Mutations in a nanobody directed at an XRE family antidote protein

The target was a bacterial plasmid maintenance system antidote protein of the XRE family.

Target sequence: MFMRAVHPGQVLKDELGELGITPTEFSRQIEVPPNRVSQIIAGKRSITGDTALRFGHWFGTDPQFWLNLQAQFDLAQADKETGDTIRHLPTRASLPPQPEQPRIV

Starting nanobody (VHH), numbered sequentially along the chain: EVQLVESGGGLVQPGGSLTLSCAASGFTFGLFRMAWYRQAPGKKRELVAGIRLAGATRYMDSVKGRFTISRDNAKNSVYLQMNSLRAEDTAVYYCAARDVRDGDILYWGQGTLVTVSS

All structures and effects on binding were computed rather than measured, and may be mistaken.

1. Phenylalanine in place of Gly30, in CDR1, gave a better predicted binder than the starting design. Glycine had only grazed the target's Phe65, whereas the new ring lay against Phe65, Asn68, Leu69 and Gln72 on a target helix. The nanobody's Ala54 also gained contact with Phe65. Covering this partly hydrophobic surface probably accounted for the gain, and the mutation was carried forward.

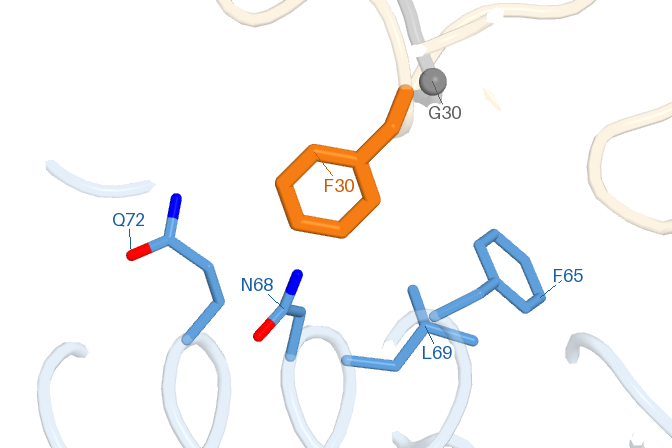
Phenylalanine in place of Gly30, with the old residue in gray, the new one in orange and the target's Phe65, Asn68, Leu69 and Gln72 in blue. The close-ups each come from a single predicted structure, whose polar contacts are dashed; some don't hold up in repeat predictions, and the text doesn't count them.

2. With tyrosine in place of Arg101, in CDR3, predicted binding was essentially unchanged. Arginine had rested on the target's Ala5 and Val6, close to the like charge of Arg4. Tyrosine touched Arg4 and Val6 and hydrogen-bonded to the Ala5 backbone. Both large side chains apparently suited this target loop about equally, and arginine stayed.

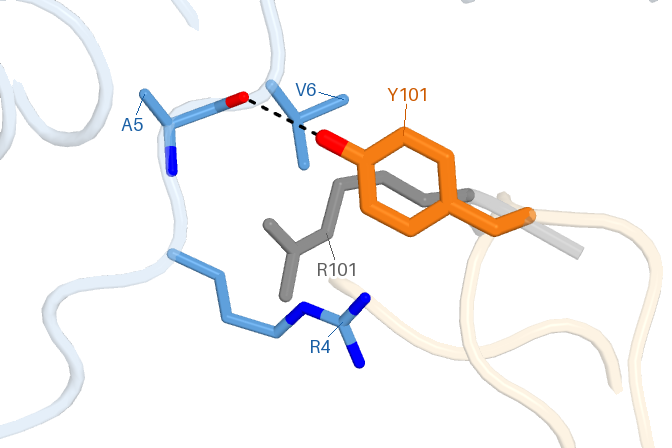
Tyrosine in place of Arg101, beside the target's Arg4, Ala5 and Val6.

3. Glutamine in place of Ala56, in CDR2, made a poorer predicted binder than the best design so far. Alanine had fitted against the target's Glu15, Glu18 and Leu19, with a backbone hydrogen bond to Glu15. Glutamine kept only the Glu18 and Leu19 contacts. The nanobody's Leu53 and Ala54 also lost their backbone bonds to Glu15, although its Arg52 gained a salt bridge there. The larger side chain probably displaced the loop, and alanine was retained.

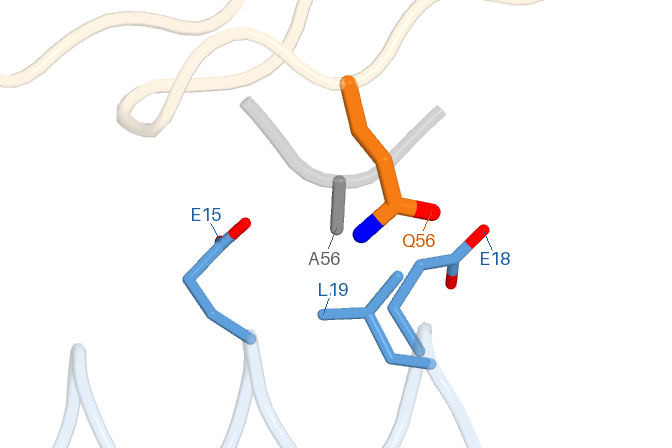
Glutamine in place of Ala56, with the target's Glu15, Glu18 and Leu19.

4. Histidine in place of Arg58, in CDR2, produced a better predicted binder and was kept. It stayed against the target's Glu18 but gave up arginine's salt bridge. Elsewhere, the nanobody's Leu31 and Asp102 settled against the target's Gln72 and Arg4, respectively, and the charge of its Arg101 no longer crowded Arg4. These wider adjustments may have outweighed the lost charge pair.

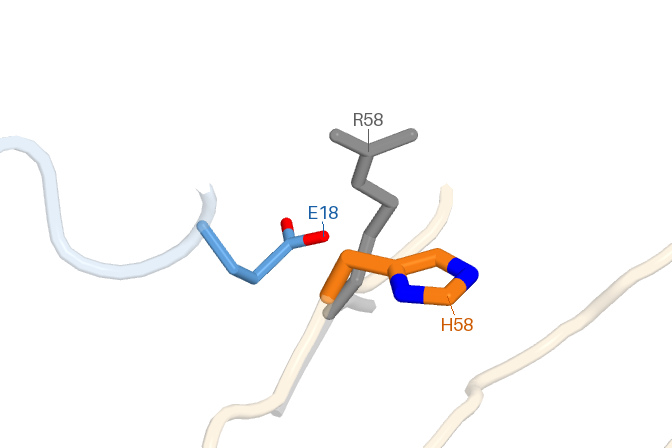
Histidine in place of Arg58, next to the target's Glu18.

5. Histidine in place of Leu53, in CDR2, left a much poorer predicted binder and was discarded. Leucine had nestled against the target's Val11 and Phe65 while its backbone bonded to Glu15. The variant could not be placed reliably on the target, perhaps because a polar ring matched this hydrophobic patch badly.

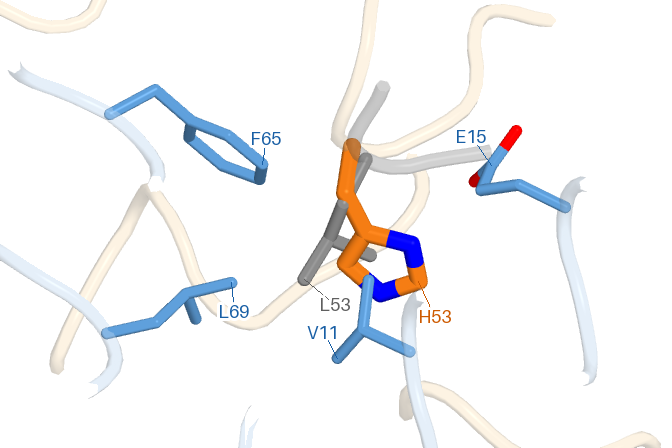
Histidine in place of Leu53, among the target's Val11, Glu15, Phe65 and Leu69.

6. The design with arginine in place of Gly55, in CDR2, was a far poorer predicted binder, so glycine stayed. Glycine had only brushed the target's Glu15, yet the mutation left the binding orientation uncertain. Since the flanking nanobody residues bonded to Glu15 through their backbones, the loop may have depended on glycine's small size or conformational freedom.

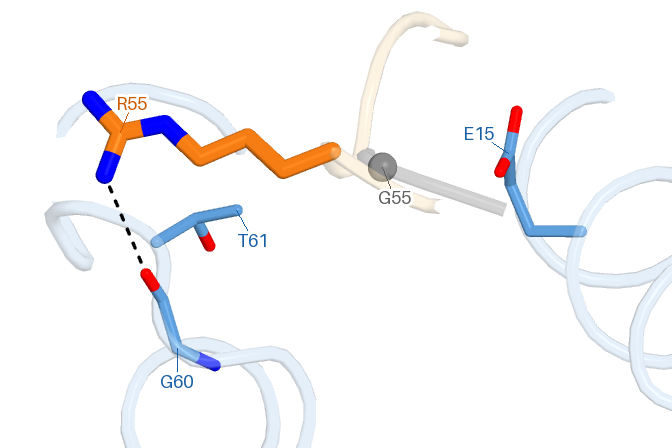
Arginine in place of Gly55, with the target's Glu15, Gly60 and Thr61.

7. Tryptophan in place of Ile105, in CDR3, yielded a much poorer predicted binder and was dropped. Isoleucine had lightly touched the target's Arg4, while tryptophan found no lasting partner. The nanobody's Phe30 replaced Leu31 against the target's Gln72, and its Asp102 lost close contact with Arg4 as Asp99 gained a salt bridge there. The bulky ring may have rearranged CDR3, but these exchanges did not explain so large a loss.

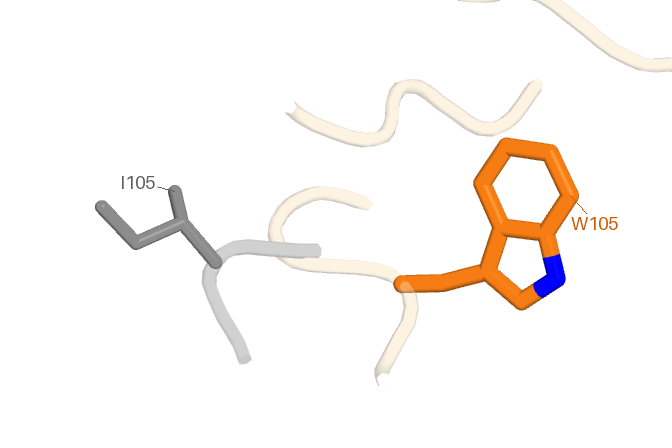
Tryptophan in place of Ile105, with the earlier nanobody overlaid on the new pose and no target residue near enough to draw.

8. With glycine in place of Ala54, in CDR2, the nanobody became a far poorer predicted binder. Alanine had sat among the target's Glu15, Phe59, Phe65 and Trp66, its backbone bonded to Glu15. No dependable complex emerged for the variant. Removing the methyl group plausibly emptied a small aromatic pocket and loosened the loop, and alanine was kept.

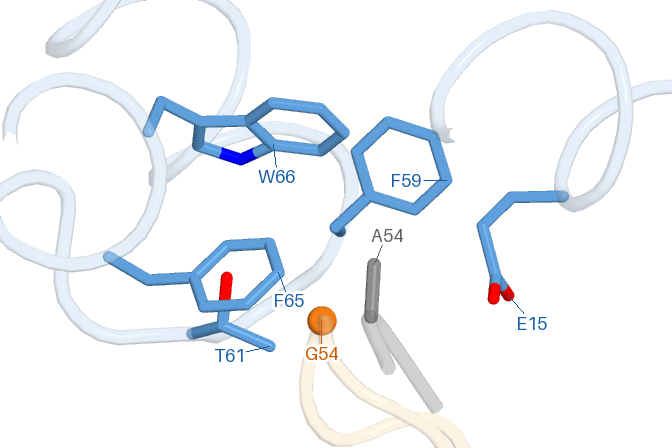
Glycine in place of Ala54, with the target's Glu15, Phe59, Thr61, Phe65 and Trp66.

9. Glutamine in place of Leu53 resulted in a much poorer predicted binder and was not adopted. It preserved leucine's contacts with the target's Val11 and Phe65 and the backbone bond to Glu15, but presumably paid for burying a polar amide on a hydrophobic surface. The nanobody's Arg101 also drew away from the target's Arg4 and Val6, and its Asp102 lost packing against Arg4, which met the nanobody's Phe32 and Asp99 instead.

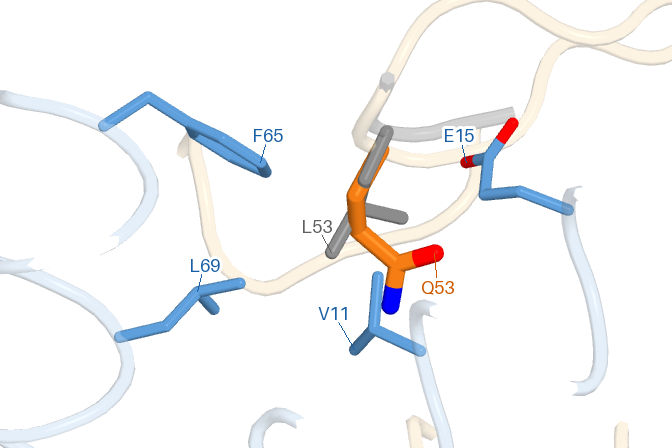
Glutamine in place of Leu53, among the target's Val11, Glu15, Phe65 and Leu69.

10. Aspartate in place of Ala56 gave a far poorer predicted binder and was rejected. Alanine's close fit against the target's Glu15, Glu18 and Leu19 gave way to an ill-defined complex. As with glutamine in step 3, space was probably short, and a negative charge beside the glutamates would have added repulsion.

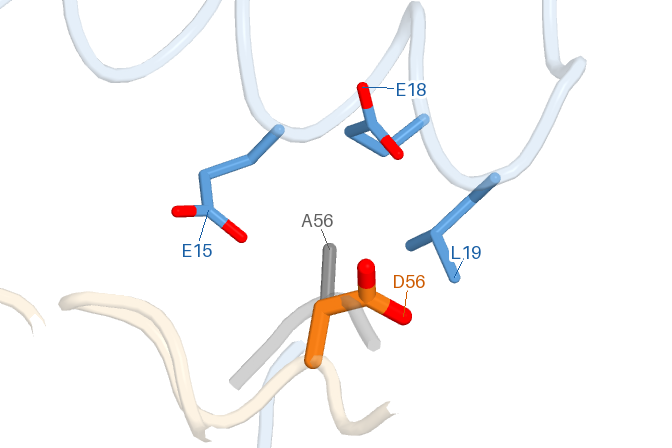
Aspartate in place of Ala56, beside the target's Glu15, Glu18 and Leu19.

11. The variant carrying aspartate in place of Arg101 was a much poorer predicted binder, and arginine remained. In the best design so far, arginine stretched along the target's Arg4, Ala5 and Val6. Aspartate made no persistent contact, and the nanobody's Asp102 no longer lay against Arg4. Although opposite in charge to Arg4, aspartate was probably too short to cover this loop.

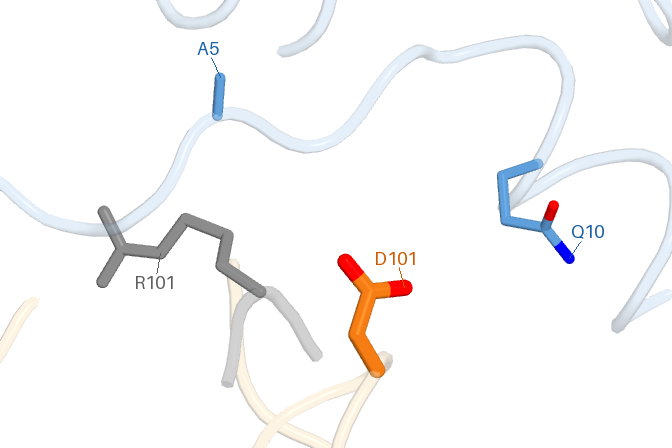
Aspartate in place of Arg101, with the target's Ala5 and Gln10 and the earlier nanobody overlaid on the new pose.

12. Tryptophan in place of Leu53 made a far poorer predicted binder and was set aside. Where leucine had fitted against the target's Val11 and Phe65, tryptophan allowed no convincing placement of the nanobody. Together with steps 5 and 9, this suggested that the site needed moderate size as well as hydrophobicity.

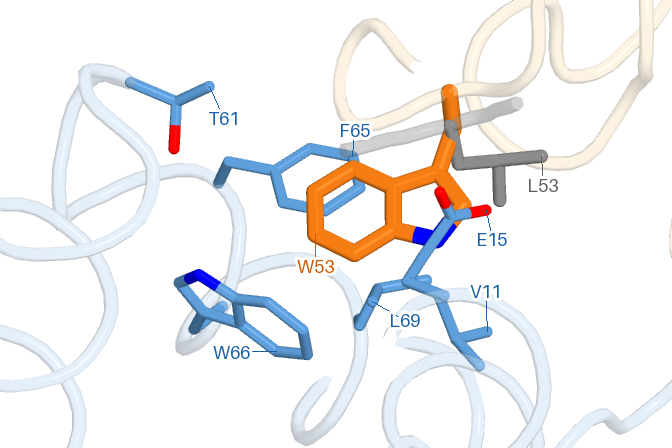
Tryptophan in place of Leu53, with the target's Val11, Glu15, Thr61, Phe65, Trp66 and Leu69.

13. Lysine in place of Arg101 led to a poorer predicted binder and was not kept. Lysine only skimmed the target's Ala5 and Val6. The nanobody's Asp102 lost its packing and salt bridge with the target's Arg4, which engaged the nanobody's Leu31 and Asp99 instead. Given that tyrosine had been tolerated, a long side chain with a flat end seemed to matter more than positive charge.

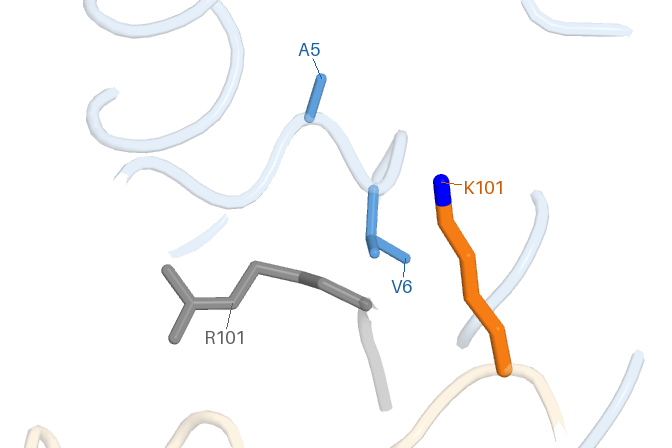
Lysine in place of Arg101, with the target's Ala5 and Val6 and the earlier nanobody overlaid on the new pose.

14. With alanine in place of Thr57, in CDR2, the nanobody was a better predicted binder and became the best design so far. Both residues made only glancing contact with the target's Glu18, so the contacts did not explain the gain.

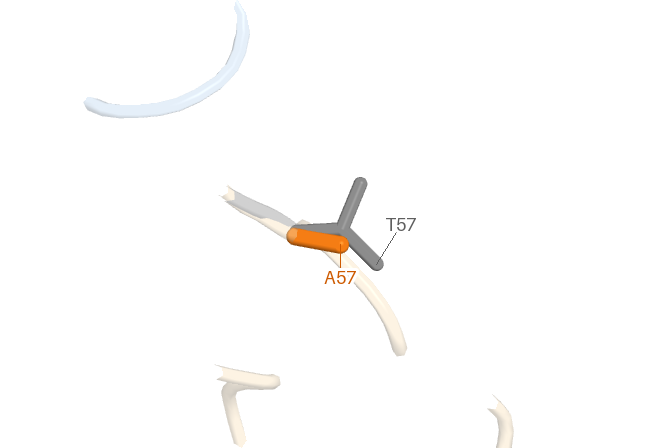
Alanine in place of Thr57, with no target residue near enough to draw.

15. Proline in place of Asp104, in CDR3, produced a poorer predicted binder and was left out. Neither residue engaged the target consistently. However, the nanobody's Arg101 lost contact with the target's Ala5 and Val6, and its Asp102 ceased to rest on Arg4. Proline may have reshaped CDR3, at a cost not repaid by a new salt bridge from the nanobody's Arg52 to the target's Asp14.

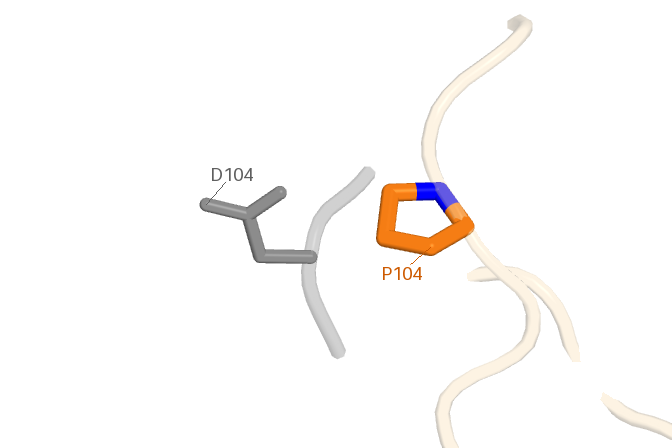
Proline in place of Asp104, with the earlier nanobody overlaid on the new pose and no target residue close enough to show.

16. Alanine in place of Arg52, in CDR2, gave a much poorer predicted binder, and arginine was retained. Arginine had lain across the target's Asp14, Glu15 and Glu18, forming a salt bridge with Glu18, whereas alanine scarcely reached Glu15. Losing both reach and positive charge at this acidic helix was the likely cause.

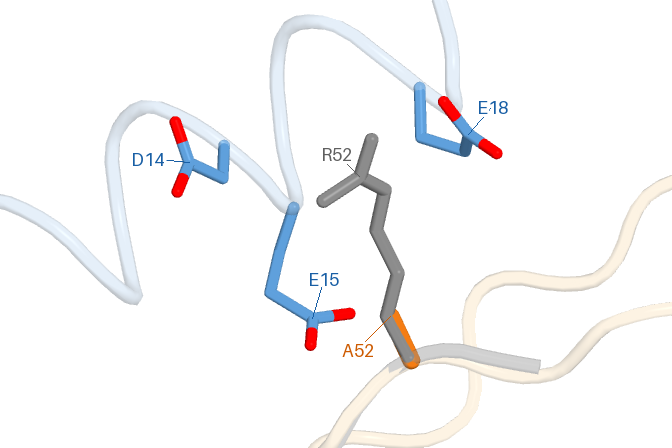
Alanine in place of Arg52, facing the target's Asp14, Glu15 and Glu18.

The best design overall came from step 14 and combined Phe30, Ala57 and His58. It was a far better predicted binder than the starting design, and its interface was modelled with confidence.

Final sequence: EVQLVESGGGLVQPGGSLTLSCAASGFTFFLFRMAWYRQAPGKKRELVAGIRLAGAAHYMDSVKGRFTISRDNAKNSVYLQMNSLRAEDTAVYYCAARDVRDGDILYWGQGTLVTVSS

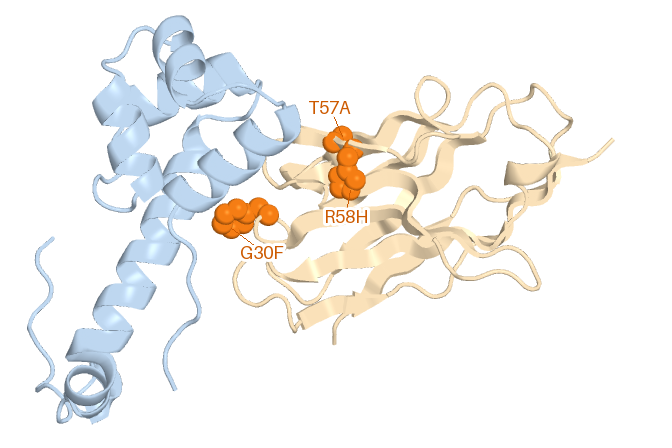
The whole final complex, with the target in pale blue, the nanobody in pale orange and the side chains that differ from the start as orange spheres.

The predictions favored a binder with CDR2 held close to the target's acidic helix. On the nanobody, this meant a long, positive Arg52, a medium-sized hydrophobic Leu53, the methyl group of Ala54 among the target's aromatic rings, and small residues at Gly55 and Ala56. The backbone at positions 53, 54 and 56 bonded to the target's Glu15. Alanine was preferred to threonine at 57, and histidine to arginine at 58, where it hydrogen-bonded to the target's Glu18 in the final model.

Beyond CDR2, the predictions favored an aromatic ring at nanobody position 30, over the target's Phe65 and Leu69, and a large, flat-ended residue such as arginine or tyrosine at 101, along the target's Arg4 to Val6. In the nanobody, they disfavored shortening 52, 54 or 101, polar or oversized residues at 53, and enlarging 55 or 56, especially with an acidic group at 56. They also weighed against proline at 104 and tryptophan at 105, even though those positions made little direct contact with the target.